# Swapping side chains on a nanobody against SecA

The target is annotated as protein export cytoplasm protein SecA ATPase RNA helicase, and its sequence may represent a single domain: MSQSPINIRQATPQDAQAIADFNSLMAMETEGKTLQPDTIFSGVTNMIANPAYGYYLVAEQDGQVVGSLMVTSEWSDWRDGLFWWIQSVYIRKEWRRQGIYRKLYDMVKTLAAENGNICGYRLYVEKDNLKAQQTYQSLGMTETDYFIYEAMTES

The starting binder is a 122-residue nanobody: EVQLVESGGRLVRTGGSLRLSCAASGRTGRIGMMGWFRQAPGKEREVVAAIIIKTGRPWHADFVKGRFTISRDNAKNTVYLQMNSLKPEDTAVYYCAAYAYSSELGRYEEYWGQGTQVTVSS

A model of the two together, with the target as the first chain:
């Protein structure tokens, strides 16, 4: 019996709860953090409904969403183009090591070629996550010379 | 919890217009998003449009852009689907859906109406 292929597509609102679940699982697995359900659901639905923020891709098999990632944009005035940031990557444990991230990344590259204004891809990765860093290097990414600094607003 | 009642489905001619309504009742204060889905005979259910209740920001599937418009009336807890330039391919049962937070489950849940039939004749 042949297995159903993995399909990569842009997310629709029907995917919002699955993507919110993935982000909550990722936050717990990588940072030990619990996300607030209302906040993450709202963040996901706002992203899906507002293409100016970016988009999600989902990987699915037999109607089941098994992985996702988010793409956001950064304007580079030096390059007169957009960097696409790959964020919020999650693949269900049972589907890992099947090349699904590579399929998702290849779709990002396909969409970038169709856009015509994408000058590069960026992501951030924890300093101690050597396995992920090796994966990104195998895809042609290199470490930059910059640190990321942040300050949170009060609300 | 949340109950959804669709109305407005009927027979229309190709090129015609139709407005669907979906009224939400029950515990509506935790609805984050509402939307319209459709299912034609022999096909899978597909999302047509959605709207974020708090902001009113809409989403429309590519196959209906320029023809269908989702909107809301928060005072009535109602969303609408304005359908213009209807084609026989739009013939389907149209379902309203709402996504509302369940404190019992700690996540958003899907609620569905019973559907309203739209038939577009040539």
């Amino acid at each position: 019996m042949s297995q159903s292929p993995i399909n990569i597509r842009q997310a629709t609102p029907q995917d919002a709860q699955a993507i919110a679940d993935f982000n909550s699982l990722m936050a717990m697995e990588t940072e030990g953090k619990t996300l607030q359900p209302d906040t993450i659901f709202s963040g996901v639905t706002n992203m899906i409904a507002n293409p100016a923020y970016g988009y999600y891709l989902v990987a699915e098999q037999d109607g089941q969403v098994v992985g996702s990632l988010m793409v956001t944009s950064e304007w580079s005035d030096w390059r007169d183009g957009l960097f696409w940031w790959i964020q919020s990557v999650y693949i269900r444990k049972e589907w890992r090591r099947q090349g699904i991230y590579r399929k998702l990344y290849d779709m990002v590259k396909t969409l970038a070629a169709e856009n015509g204004n994408i000058c590069g891809y960026r992501l951030y990765v924890e300093k101690d996550n050597l396995k992920a860093q090796q994966t990104y290097q195998s895809l042609g990414m290199t470490e930059t010379d910059y640190f990321i600094y942040e300050a949170m607003t009060e609300s | 919890e949340v109950q959804l009642v669709e109305s407005g489905g009927r027979l229309v001619r190709t090129g015609g217009s139709l407005r669907l309504s979906c009224a939400a009742s029950g515990r509506t204060g935790r609805i984050g998003m509402m939307g319209w889905f459709r299912q034609a005979p022999g096909k899978e259910r597909e999302v047509v449009a959605a709207i974020i209740i708090k902001t009113g920001r809409p989403w429309h599937a590519d196959f209906v852009k320029g023809r269908f418009t989702i909107s809301r009336d928060n005072a009535k807890n109602t969303v609408y689907l304005q359908m213009n330039s209807l084609k026989p391919e739009d013939t389907a049962v149209y379902y309203c859906a709402a996504y509302a937070y369940s404190s019992e489950l700690g996540r958003y849940e899907e609620y569905w109406g019973q559907g309203t039939q739209v038939t577009v004749s040539s």

The site is mostly helical, spanning target residues from T12 to D21 and from P37 to N50. It offers nonpolar surface at P13, F41, I48 and A49, negative charges at D21 and D38, and polar groups such as Q17 and N46. The nanobody meets it with its three variable loops (CDR1 to CDR3) and part of its framework.

Numbering is sequential along each chain, and every swap is made in the best binder so far, called the parent. However plausible, the structures and binding effects are computed, not measured.

## Mutant 1

Q: Do I to L at position 52 and R to Y at position 57 improve binding?

A: No, predicted binding is worse, and the parent stays. In its CDR2, I52 rests against target T45 and N46, and R57 against target A49 and N50. The mutant cannot be placed reliably, so its contacts offer no explanation.

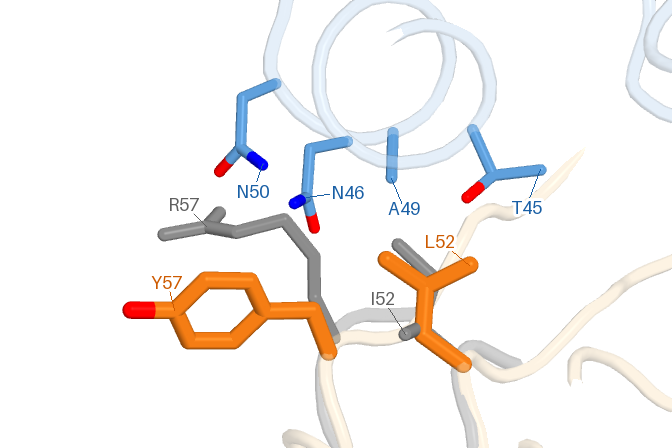
I to L at position 52 and R to Y at position 57, with old side chains gray, new ones orange, and target T45, N46, A49 and N50 blue. The close-ups each come from a single predicted structure, whose polar contacts are dashed; the text goes by what most predictions agree on, which may be fewer bonds.

## Mutant 2

Q: What happens to binding with T to N at position 55?

A: It is predicted to improve, and this mutant becomes the parent. The CDR2 threonine only grazes target N46, whereas asparagine hydrogen-bonds to it. Its amide reaches farther and can both donate and accept hydrogen bonds, which probably suits the target's own amide.

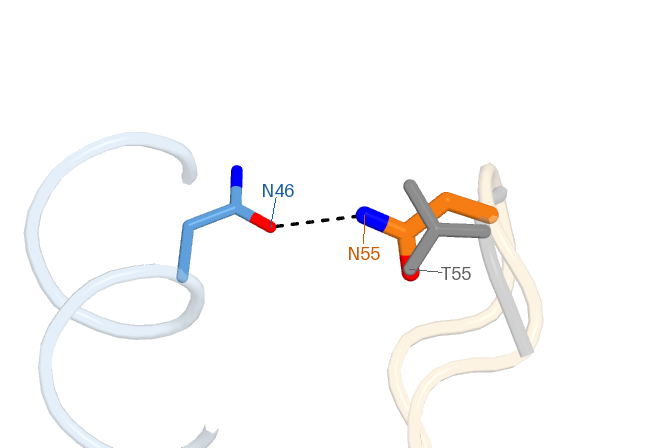
T to N at position 55, beside target N46.

## Mutant 3

Q: How do L to T at position 105 and G to S at position 106 affect the bound state?

A: The modelled bound state is stabilised, and both CDR3 swaps carry forward. The contacts do not show why: before and after, position 105 has no lasting partner and position 106 only brushes target P37. Replacing a flexible glycine might steady the loop, but neither swap is tested alone.

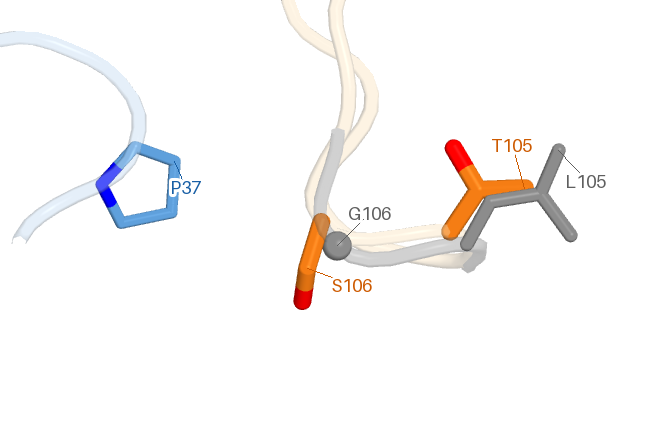
L to T at position 105 and G to S at position 106, with target P37.

## Mutant 4

Q: With S to D at position 103, does the mutant bind less well than the parent?

A: No, it is predicted to bind about as well, and the parent stays. Neither side chain keeps contact with the target, so the added charge in CDR3 probably has little to act on.

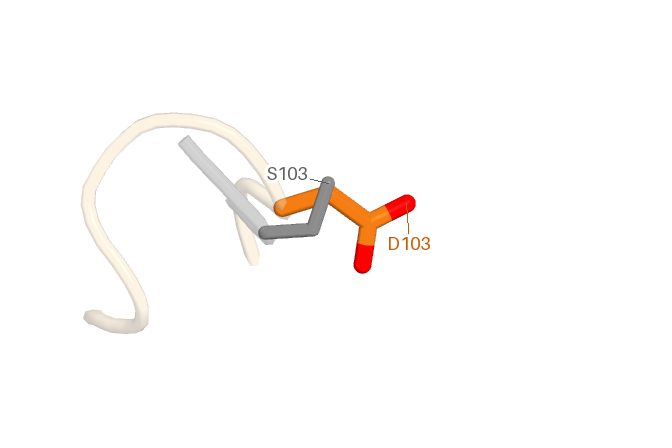
S to D at position 103, with no target residue near enough to draw.

## Mutant 5

Q: Do N to D at position 55 and Y to H at position 108 disrupt association?

A: Yes, predicted association weakens, and neither is kept. Aspartate, lacking asparagine's donor group, loses the hydrogen bond to target N46. In CDR3, histidine preserves tyrosine's backbone hydrogen bond to target Q17, its hydrogen bond to D38 and its contact with F41. The visible loss points to position 55, though the smaller ring may also contribute.

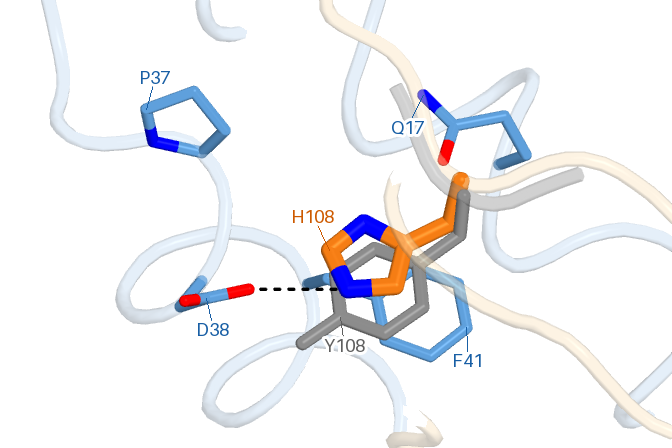
Y to H at position 108, among target Q17, P37, D38 and F41.

## Mutant 6

Q: Do A to S at position 50 and I to P at position 52 improve binding?

A: No, predicted binding is far worse, and the parent stays. Serine still meets target P13, but brings a hydroxyl to a nonpolar contact. Proline keeps isoleucine's contact with target T45 while exchanging N46 for A49. It also restricts the backbone and removes an amide hydrogen, so distortion of CDR2 is another possible cost.

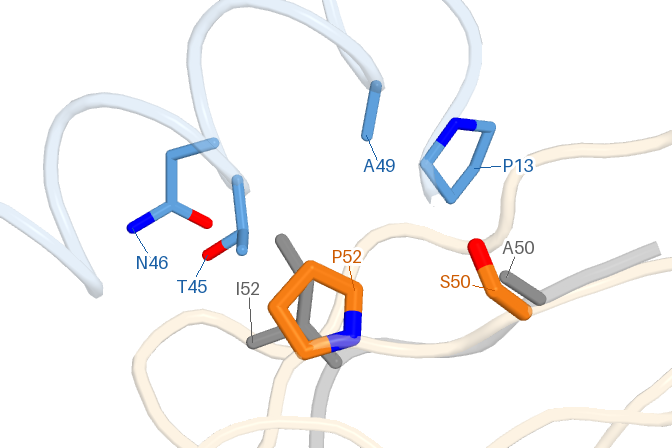
A to S at position 50 and I to P at position 52, with target P13, T45, N46 and A49.

## Mutant 7

Q: What happens to binding with I to R at position 52 and R to L at position 57?

A: It is predicted to become much weaker, so both are dropped. The new arginine hydrogen-bonds to target S42, T45 and N46, but binder N55 loses its bond to N46. Leucine retains contact with target A49 and gives up the parent's packing and hydrogen bond at N50. New hydrogen bonds need not repay lost ones, perhaps because burying a charge also means stripping away its water.

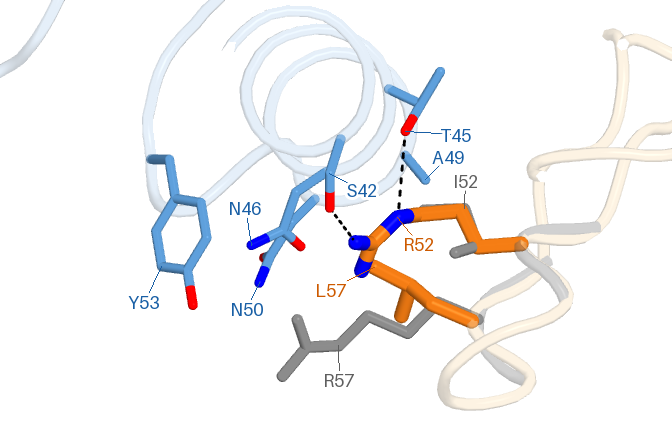
I to R at position 52 and R to L at position 57, with target S42, T45, N46, A49 and N50.

## Mutant 8

Q: How would you characterise the bound state after R to N at position 30 and M to V at position 33?

A: It is destabilised in the model, and the parent stays. Neutral asparagine loses arginine's salt bridge to target D38. Methionine spans target P13, F41 and T45, while the shorter valine reaches only T45. Either loss in CDR1 could explain the result.

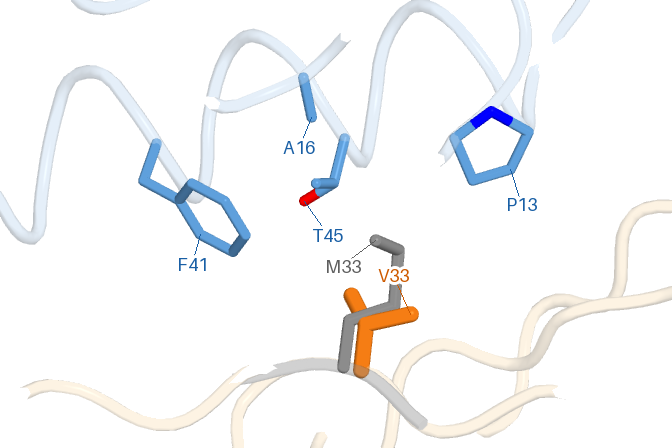
M to V at position 33, facing target P13, A16, F41 and T45.

## Mutant 9

Q: Does S to T at position 106 leave the mutant binding less well than the parent?

A: No, predicted binding is about equal, and serine stays. Both residues merely skim target P37, so the extra methyl group apparently finds little to grip.

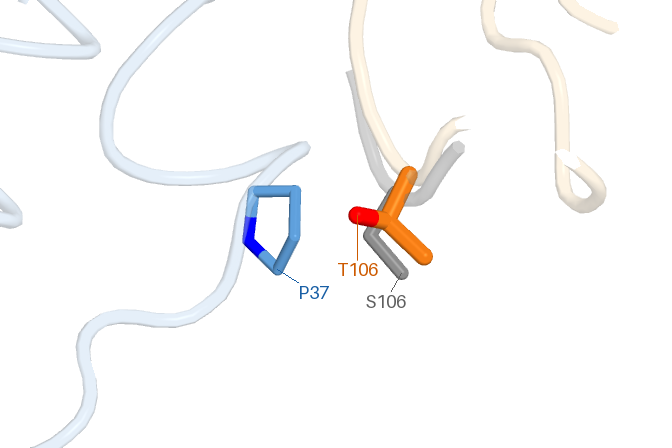
S to T at position 106, near target P37.

## Mutant 10

Q: Do N to T at position 55 and R to N at position 57 disrupt association?

A: Yes, computed association suffers, and neither is kept. Returning to threonine removes the hydrogen bond to target N46, undoing the gain of mutant 2. Asparagine at 57 still hydrogen-bonds to target N50 but lacks arginine's packing against A49 and N50, which may add to the cost.

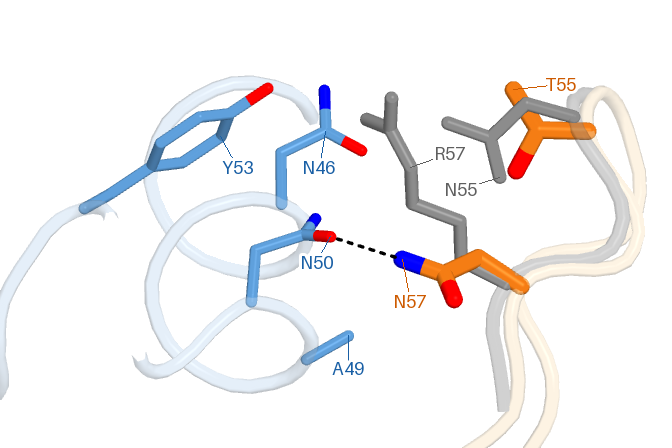
N to T at position 55 and R to N at position 57, with target N46, A49, N50 and Y53.

## Mutant 11

Q: Do S to R at position 106 and E to P at position 110 improve binding?

A: Yes, predicted binding improves, and this mutant becomes the parent. The contacts leave the gain unexplained: position 106 still just grazes target P37, and neither residue at 110 engages the target steadily. Both swaps make CDR3 more positive, which may suit target D21 and D38, and proline may stiffen the loop. Their contributions cannot be separated.

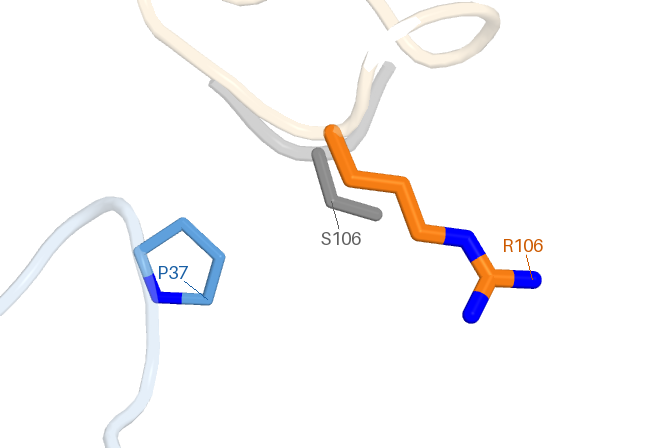
S to R at position 106, near target P37.

## Mutant 12

Q: What happens to binding if we choose A to Y at position 50?

A: It weakens greatly in the prediction, so alanine stays. Tyrosine still touches target P13, but binder V47 and W59 both lose contact with target T12. The large ring probably props apart surfaces that fit closely around a methyl group.

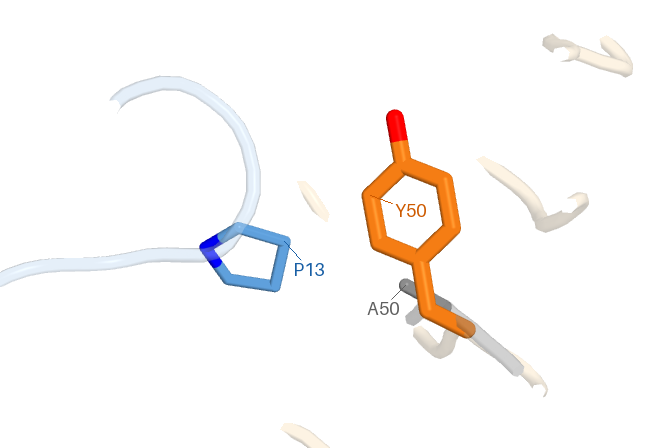
A to Y at position 50, against target P13.

## Mutant 13

Q: What is the impact of Y to S at position 101 on the bound state?

A: Its predicted stability is roughly unaltered, and the parent stays. Removing this CDR3 ring gives up its contact with target P37, and binder M33 and Y99 lose their hold on target F41. Meanwhile, binder R106 settles against target P37 and forms a salt bridge with D38, plausibly offsetting those losses.

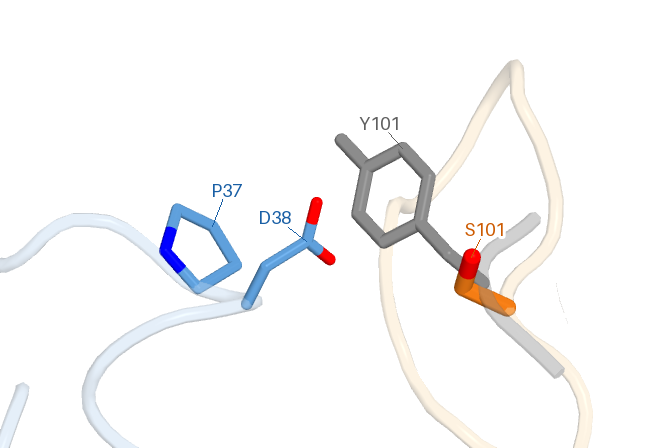
Y to S at position 101, beside target P37 and D38.

## Mutant 14

Q: With Y to W at position 101 and Y to R at position 108, does the mutant bind less well than the parent?

A: Yes, it is predicted to bind far less well, and both are dropped. In the parent, Y101 leans on target P37, while Y108 engages target Q17, D38 and F41. No dependable bound arrangement emerges for the mutant. Losing the well-connected Y108 is a reasonable suspect, but added bulk at 101 cannot be excluded.

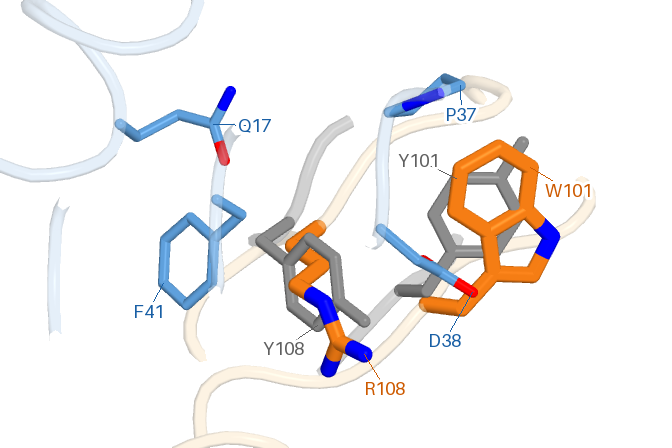
Y to W at position 101 and Y to R at position 108, with target Q17, P37, D38 and F41.

## Mutant 15

Q: Do R to N at position 57 and Y to W at position 108 disrupt association?

A: Yes, modelled association is severely disrupted, and the parent stays. Asparagine makes only glancing contact where arginine held target A49 and N50. Tryptophan keeps the backbone bond to target Q17, but hydrogen-bonds to the backbone of P37 in place of D38. Binder R107 also loses its packing against target Q17. A shorter side chain in CDR2 and a bulkier one in CDR3 may both spoil the fit.

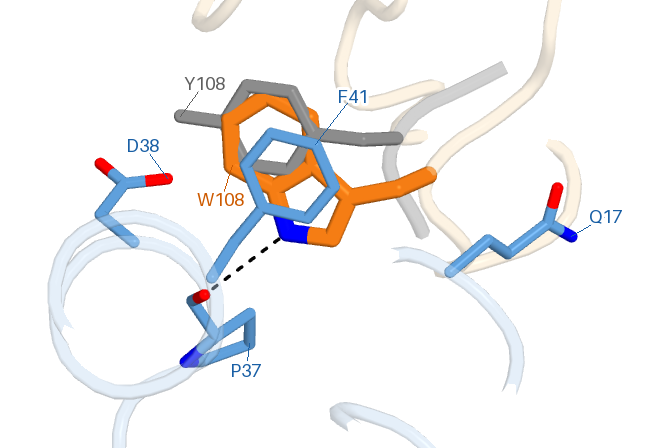
Y to W at position 108, among target Q17, P37, D38 and F41.

## Mutant 16

Q: Do R to V at position 106 and Y to V at position 108 improve binding?

A: No, predicted binding is much worse, and neither is kept. The mutant's placement is too uncertain to read contacts from. Valine has neither tyrosine's hydroxyl for target D38 nor its ring for F41, which may matter more than replacing an arginine that only brushes target P37, although a positive charge goes too.

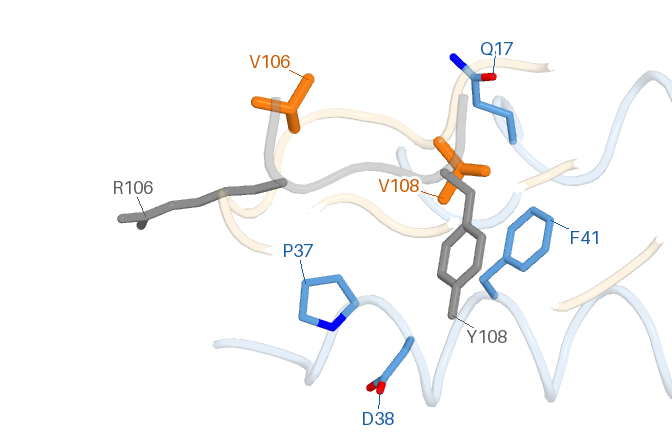
R to V at position 106 and Y to V at position 108, with target Q17, P37, D38 and F41.

## Mutant 17

Q: What happens to binding with G to V at position 32 and M to W at position 33?

A: It is expected to weaken sharply, so the parent stays. Valine presses against target F41 and T45, where glycine hardly reaches F41, and tryptophan keeps methionine's partners. Elsewhere, binder I52 gains target A49 while binder Y101 loses target P37. This suggests that extra bulk in CDR1 shifts the nanobody into a poorer fit despite the added contact.

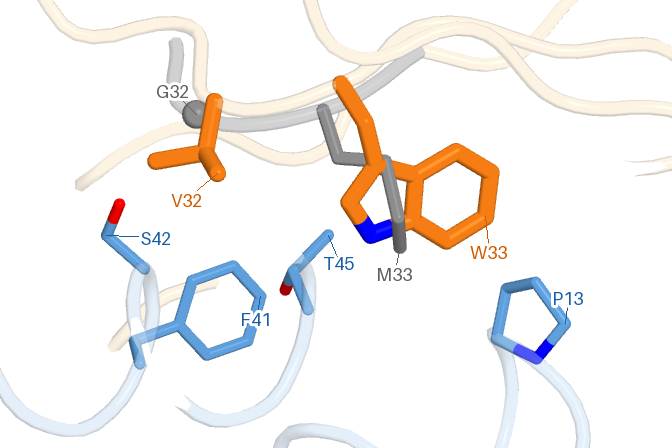
G to V at position 32 and M to W at position 33, with target P13, F41, S42 and T45.

## Mutant 18

Q: How would you characterise the effect of Y to I at position 101 on the bound state?

A: Its computed stability is about the same, and tyrosine stays. Isoleucine only skims target P37 and D38, where tyrosine rests on P37. Together with mutant 13, this suggests the ring is dispensable.

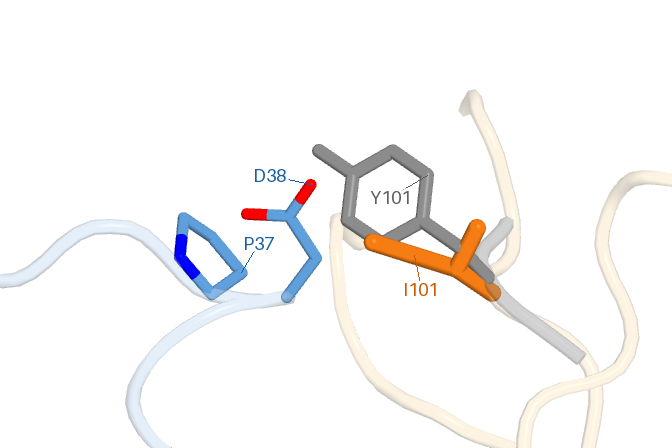
Y to I at position 101, beside target P37 and D38.

## What this target wants

The best design is mutant 11, predicted to bind far better than the start, with a confidently modelled interface. Relative to the start, it carries T to N at position 55, L to T at position 105, G to R at position 106 (by way of serine) and E to P at position 110.

Its sequence is: EVQLVESGGRLVRTGGSLRLSCAASGRTGRIGMMGWFRQAPGKEREVVAAIIIKNGRPWHADFVKGRFTISRDNAKNTVYLQMNSLKPEDTAVYYCAAYAYSSETRRYEPYWGQGTQVTVSS

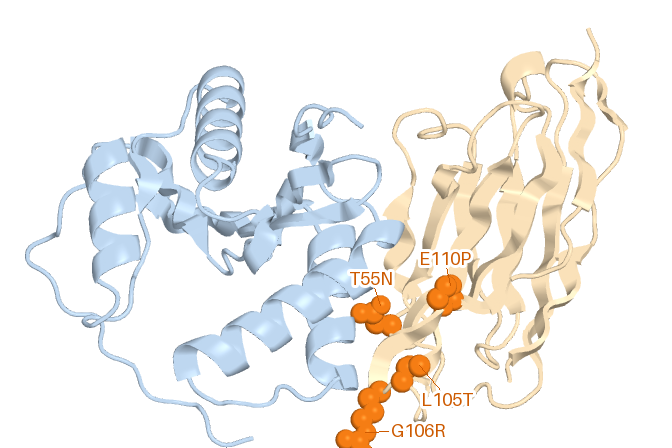
The final complex, with the target pale blue, the binder pale orange and side chains that differ from the start as orange spheres.

The predictions favour keeping a closely fitted nonpolar centre: flexible M33 across target P13, F41 and T45, small A50 against target P13, and I52 against target T45 and N46. Binder F37, V47, W59 and Y99 add packing, though none is varied here.

Around that centre, they favour polar groups with the reach to meet their partners. Asparagine at binder position 55, bonded to target N46, is the only gain traced to a single swap. The best design also retains long R57 along target A49 and N50, Y108 against target Q17, D38 and F41, and R30 and R107 paired with target D38 and D21 respectively.

Binder positions 101, 103 and 106 tolerate some variety, and paired swaps among 105, 106 and 110 improve predicted binding with little direct contact. The predictions argue against a large ring at binder position 50. On the less direct evidence of paired swaps, they also discourage crowding positions 32 and 33, shortening 30 and 33, and replacing I52, R57 or Y108.